Mutating a minibinder against a hydrogenase expression/formation protein

The target is a hydrogenase expression/formation protein from Gammaproteobacteria.

Target sequence: MNTGQLLPLRVKTEPPPAPGDDILGGGVRALGYEIAARLETLHETGESGAIDIKSIPMAAAEFESFRQMLGQGEVDFTLELDGQTRIRETAFPGVWWIQHKDPEGQVVAEHIEINHVPDLLRAQAEEIGQAADALRARLNGET

Starting binder sequence: SAVERLREEFEDMTDSELHMEMVWFLVPIRKVEAFGRANGVSPEETARRKAKYVIGLALAREVLEENKAAGGRKLTPKRRRR

This is the structural model for those sequences.
């Protein structure tokens, strides 16, 4: 069975470091250093990663400080699925903020992805092959 | 089996992570459906092309519902540290 092909095409989200492994009062800074380390790994090896930030116990002001630290880049996507997925480039190339809201507007998922391009936007290999065939068919039928 | 291994992965996820897995499967489902409408692909072939993603989506949804039935009291993610 080829179910394993469903897994290699996406970045697996990982839980954040446990709060007790960090310097007191430095949770946002610790996340910043984790992101920097993952950027270096991406740069050196091509290995991407993700951090589930919805499960992090942060006060609202602390979370806003983290969001402001990461800032905003040029790229902003919205996908209309069963709800809305928003993908925003931060001010740091390779650092992407991804949030999903359900149809009722509740944020049910939120993570930072460290990658050249978010995996969610990647066309699957079989989709590309099918698109090539379909395009040729359309061009032949337009002749 | 590959399905059992995938379920074990999902059972180690937080609800937030599981919701992102559902989004991950929904994207190709919607793309296969839209492609079929735009290019005259039969409903049967469209169903075949999306089947593995539908299985993944259903599995992630099932684990989420099981977490809900267990009371939803996961205060921390399933642990990776020892």
């Amino acid at each position: 069975m080829n179910t394993g092909q469903l897994l290699p095409l996406r970045v697996k989200t990982e839980p954040p470091p446990a709060p007790g492994d960090d310097i007191l009062g430095g949770g946002v800074r610790a996340l910043g250093y984790e992101i920097a380390a993952r950027l270096e790994t991406l740069h050196e090896t091509g290995e991407s990663g993700a951090i589930d930030i919805k499960s992090i116990p942060m006060a609202a002001a602390e979370f806003e400080s983290f969001r402001q630290m990461l800032g905003q880049g040029e790229v902003d996507f919205t996908l209309e699925l069963d709800g809305q997925t928003r993908i925003r480039e931060t001010a740091f190339p390779g650092v992407w903020w991804i949030q999903h809201k359900d149809p009722e507007g509740q944020v049910v998922a939120e993570h930072i992805e460290i990658n050249h391009v978010p995996d969610l936007l990647r066309a699957q290999a079989e989709e590309i092959g099918q698109a090539a065939d379909a395009l040729r068919a359309r061009l032949n039928g337009e002749t | 089996s590959a399905v059992e291994r995938l379920r074990e992965e999902f059972e180690d996820m937080t609800d937030s992570e599981l919701h992102m897995e559902m989004v991950w499967f929904l994207v190709p489902i919607r793309k296969v459906e839209a492609f079929g409408r735009a290019n005259g692909v039969s409903p049967e072939e469209t169903a075949r092309r999306k089947a593995k993603y539908v299985i993944g989506l259903a599995l992630a949804r099932e684990v989420l519902e099981e977490n809900k039935a267990a009371g939803g009291r996961k205060l921390t993610p399933k642990r990776r540290r020892r």

All structures and binding changes described here come from computer predictions, not laboratory measurements.

The first variant carries W24P, replacing a tryptophan in the binder's second helix that rests against target R10, D119 and L120. It is predicted to grip less firmly than its parent, the starting design. Proline makes no lasting contact and the binder shifts, probably reflecting both lost packing and a disturbed helix.

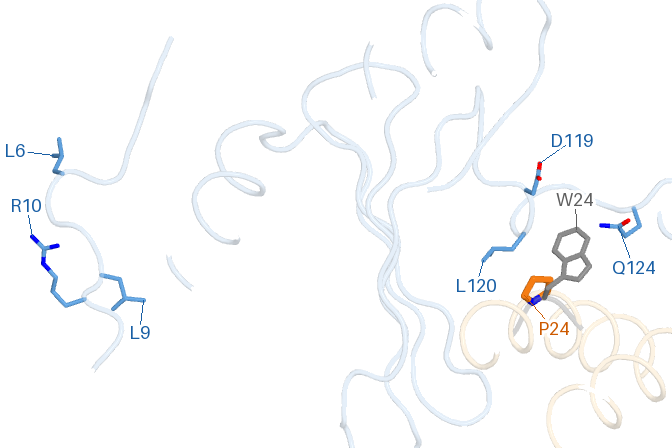
W24P near target R10, D119 and L120, with the old side chain gray, the new one orange and target residues blue. The close-ups each come from a single predicted structure, whose polar contacts are dashed; a bond that most other predictions lack is treated as absent in the text.

H19Y and M20I alter second-helix neighbours: H19 touches target V108, and M20 touches target I98, A109 and H111. Given both, the model expects diminished binding. Y19 adds target H100, but I20 loses I98, and two hydrogen bonds to target D52 disappear. Branched isoleucine may lack methionine's reach, though either mutation could be responsible.

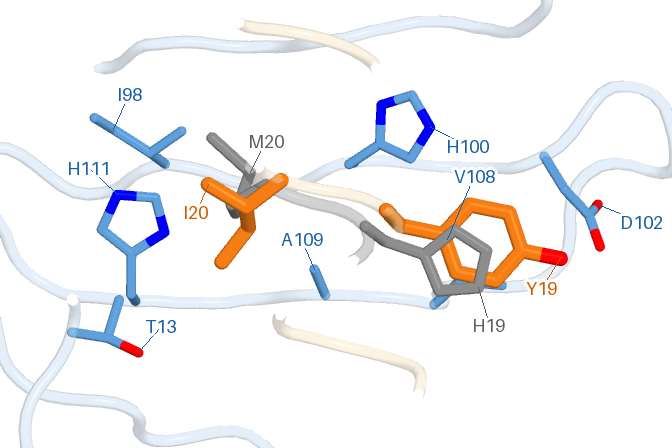
H19Y and M20I with target I98, H100, V108, A109 and H111.

S16T changes a serine that hydrogen-bonds to target D52 and touches K54, while R30M changes an arginine grazing target L81 and D82. One would expect this variant to bind about as tightly as the parent. T16 meets target A109 and M30 settles against L81, so new packing may offset the lost bonds to D52.

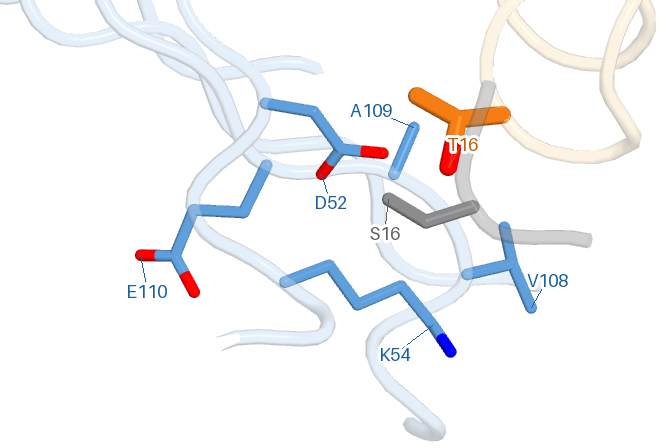
S16T with target D52, K54 and A109.

V27T replaces a valine lying against target L120, and Y53V a third-helix tyrosine hydrogen-bonded to target E126. Predicted binding is judged worse. T27 only brushes target L81 and L120, and V53 has no stable partner. The cost could come from placing a hydroxyl beside leucines, from losing the tyrosine, or both.

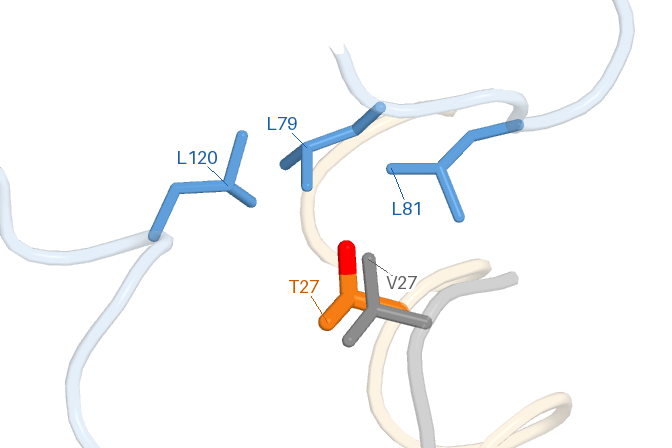
V27T with target L79, L81 and L120.

T14H alters a loop threonine bonded to target D52, and V23Y a valine packed against target T85, H100 and L120. The pair likely disfavors complex formation. H14 loses its hold, while Y23 touches target L81 and H100 and bonds to the backbone of D82 and K101. The bulkier ring may displace the helix, since binder M20 also leaves target I98, but its effect is not isolated.

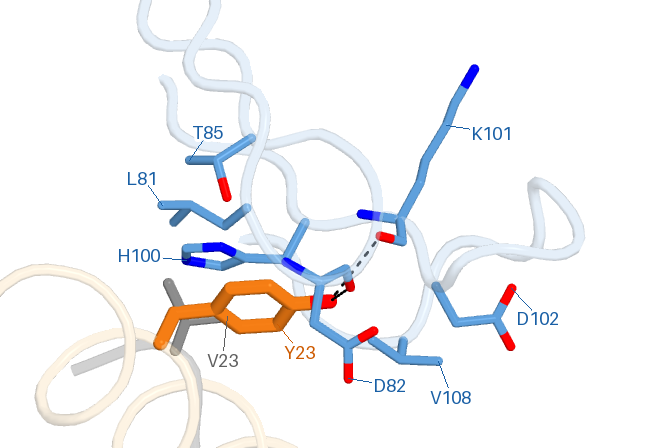
V23Y with target L81, D82, H100 and K101.

S16H and H19M replace the serine beside target D52 and K54 and the histidine on target V108. Under this variant, interaction is predicted to be disfavored. M19 keeps V108, and H16 touches target T13, D52, A109, E110 and H111, bonding to the E110 backbone. These additions may not repay the lost hydrogen bonds to D52 or the removal of H19.

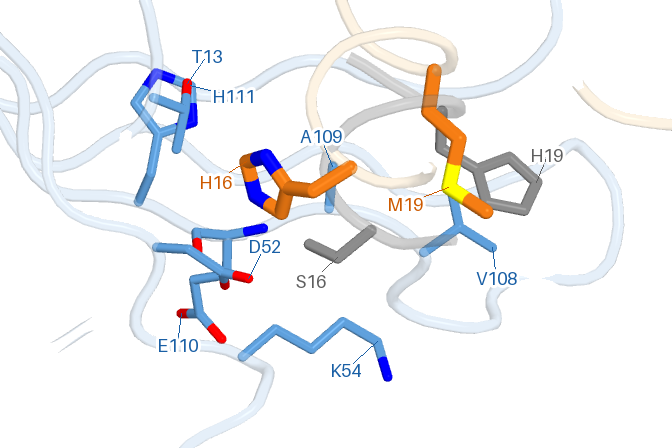
S16H and H19M with target D52, V108, E110 and H111.

E21H removes a salt bridge to target R10, and R81H changes a tail residue with no regular contact. The resulting binder is predicted to grip about as firmly as the parent. H21 lies against target L9 and bonds to its backbone, perhaps compensating for the bridge, while H81 stays free.

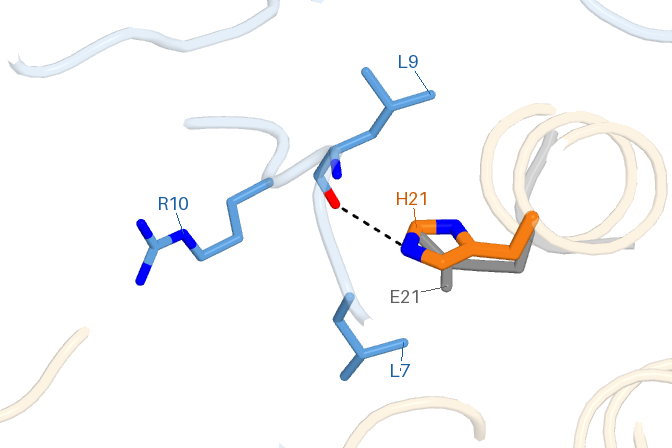
E21H with target L7, L9 and R10.

W24Q and F25G remove two rings, one on target R10, D119 and L120, the other skimming target L6. The model expects essentially unaltered binding. Q24 still reaches L120, and G25 has no partner. Tryptophan thus appears dispensable, suggesting that proline's problem is its backbone constraint or its loss of L120.

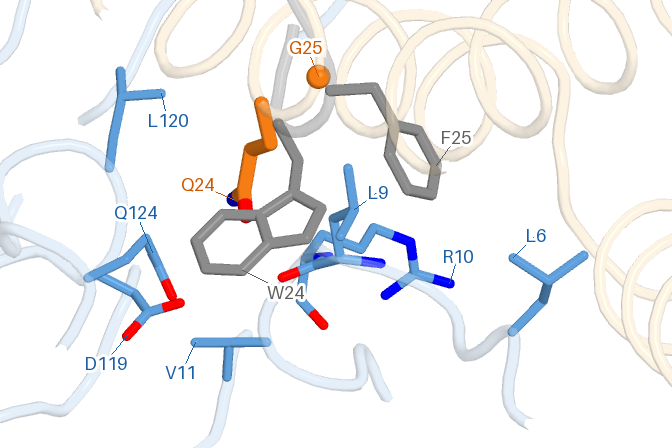
W24Q and F25G with target L6, R10, D119 and L120.

F25Y alone adds a hydroxyl to the ring skimming target L6. One would expect binding about as tight as the parent's. Y25 forms no persistent contact, consistent with a position that contributes little.

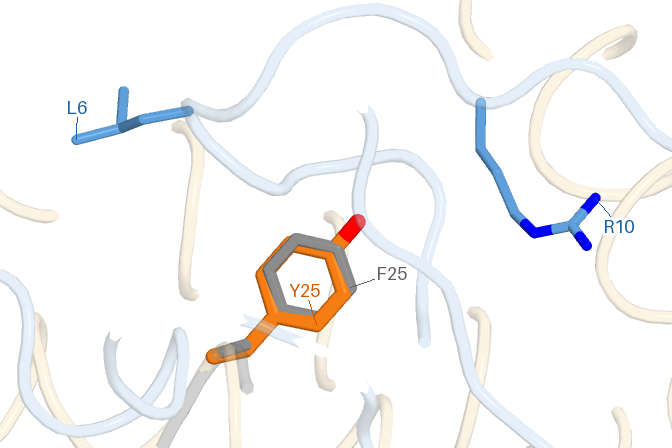
F25Y with target L6 and R10.

F25E changes that same ring, while Y53L removes the hydrogen bond to target E126. Computed binding is judged worse. Neither new residue engages the target. Because position 25 tolerates other changes and both variants lacking Y53 fall behind, losing the tyrosine is the likelier cause, although the new charge could contribute.

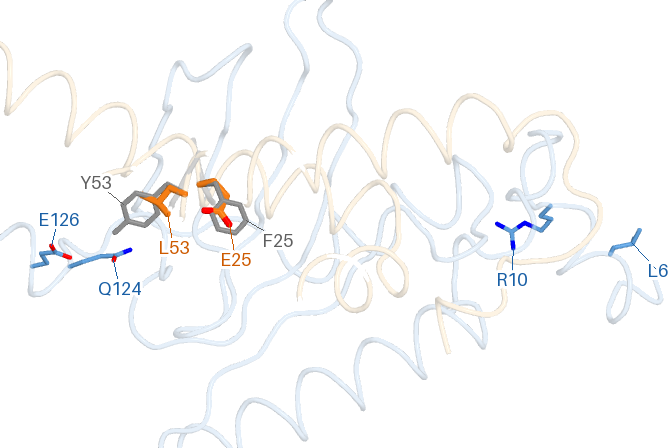
F25E and Y53L with target L6, R10, Q124 and E126.

W24Y swaps the ring on target R10, D119 and L120, and K52P replaces a third-helix lysine paired with target E126. Together they likely leave complex formation unaffected. Y24 keeps L120 and bonds to target E113, P52 grazes target L6, and binder L26 gains target L81. These gains may balance the missing salt bridge and any strain from proline.

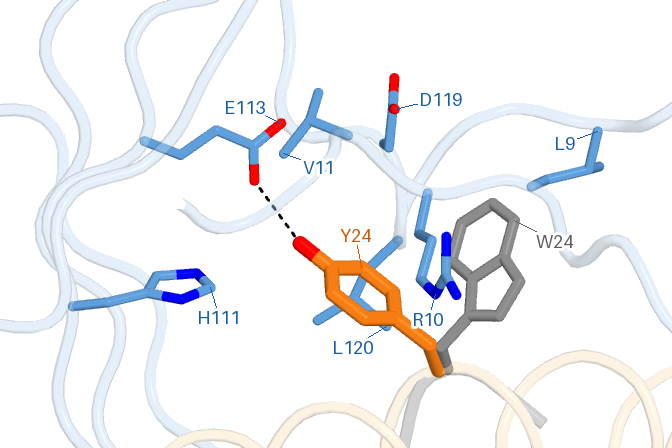
W24Y with target R10, E113, D119 and L120.

With the starting design still the parent, V27F enlarges the valine on target L120, and R73E reverses the charge of an unengaged loop residue. Interaction is predicted to be favored, and this variant becomes the parent. F27 spans target L79, L81 and L120, while E73 forms a salt bridge with target K54. Binder L26 and L75 also gain target L81 and S55, respectively. Covering the hydrophobic leucines and pairing opposite charges could both help, and their shares cannot be separated.

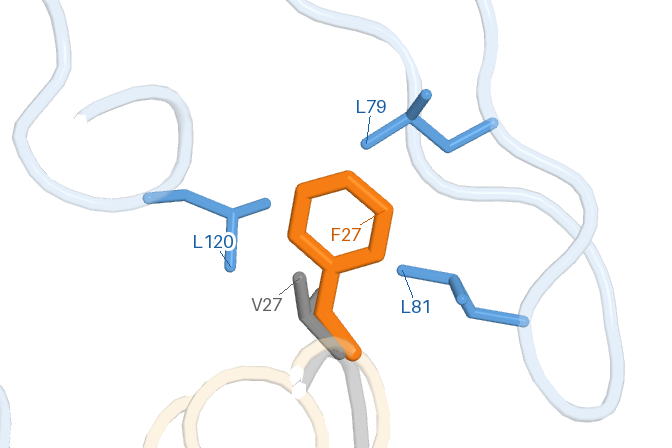
V27F with target L79, L81 and L120.

On this parent, K52P removes the salt bridge to target E126, and L75T alters the loop leucine on target S55. The modelled grip is about as firm as before. T75 keeps S55, P52 has no lasting contact, and binder W24 gains a hydrogen bond to target D119. Again the K52 bridge appears expendable.

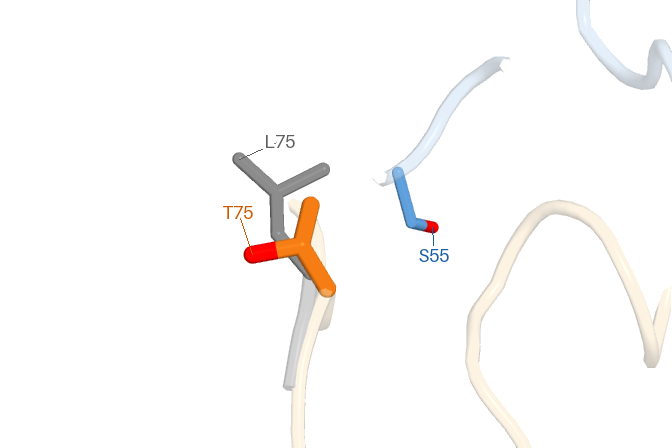
L75T with target S55.

S16R replaces the serine bonded to target D52 and the E110 backbone, while F27S removes the ring covering the three target leucines. The model expects diminished binding. R16 forms a salt bridge with D52, but S27 scarcely reaches L81, and binder M20 loses target I98. Uncovering the leucines is a plausible cause, though arginine's bulk may matter too.

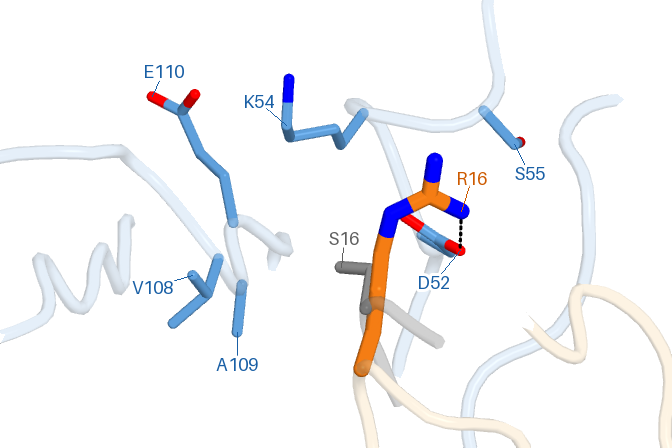
S16R with target D52, K54, A109 and E110.

L26S shortens a second-helix leucine resting on target L81 and D82. One would expect it to bind about as tightly as the parent. S26 loses both contacts, but binder R30 moves against L81 and may stand in for it.

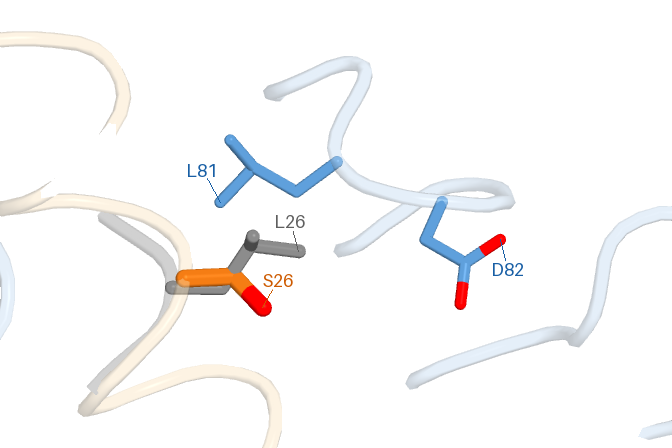
L26S with target L81 and D82.

P28R replaces a second-helix proline that just grazes target E127. Its predicted binding is judged better, making it the new parent. R28 bonds to the backbone of target L120, lies against Q124 and takes over the salt bridge to E127 from binder K31. The binder shifts, bringing its S16 and E17 onto target H111. The gain probably comes from arginine's reach and charge, perhaps helped by a more regular helix.

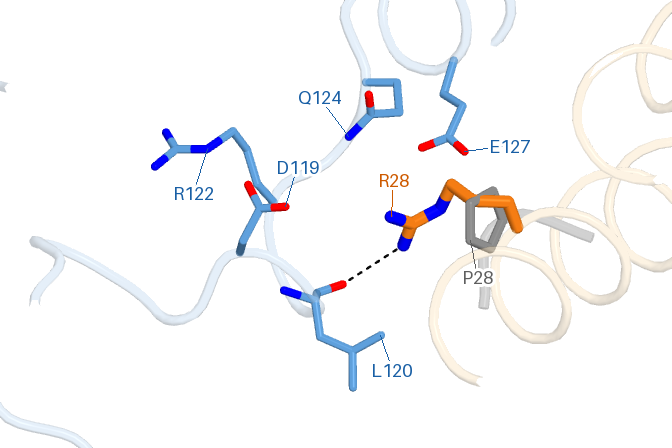
P28R with target L120, Q124 and E127.

The best design carries V27F, P28R and R73E. It is predicted to bind far better than the start, and its interface is modelled with confidence.

Final binder sequence: SAVERLREEFEDMTDSELHMEMVWFLFRIRKVEAFGRANGVSPEETARRKAKYVIGLALAREVLEENKAAGGEKLTPKRRRR

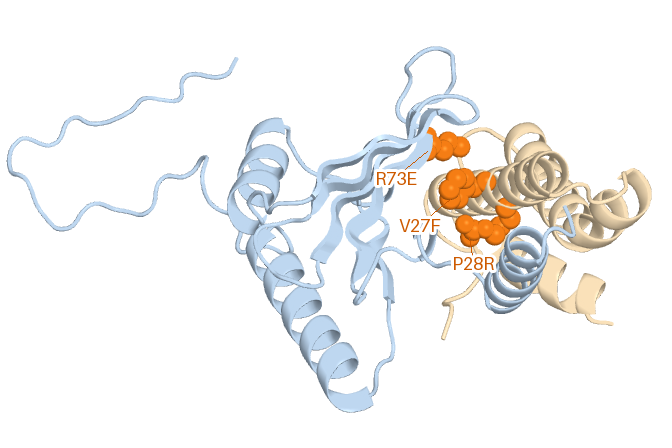
The final complex, with the target pale blue, the binder pale orange and the side chains changed by V27F, P28R and R73E as orange spheres.

Against this target, the predictions favor an interface carried mainly by the binder's second helix. They prefer a large hydrophobic side chain at 27, over target L79, L81 and L120, and arginine at 28, facing target E127. An acidic residue at 73 complements target K54, although its benefit is seen only together with F27.

They also favor keeping binder T14 and a small polar residue at 16 near target D52, H19 on target V108, methionine at 20 reaching target I98, and a compact hydrophobe at 23. These preferences rest on paired mutations, as does the case for binder Y53, whose value the final contacts do not explain. Binder F35, N39 and R49 meet the target helix spanning Q130 to R138 but are untested. Binder positions 21, 24, 25, 26, 30, 52, 75 and 81 tolerate at least some change. The predictions argue against proline at 24, small polar residues at 27 and, less certainly, bulky ones at 16 or 23, even when these add contacts.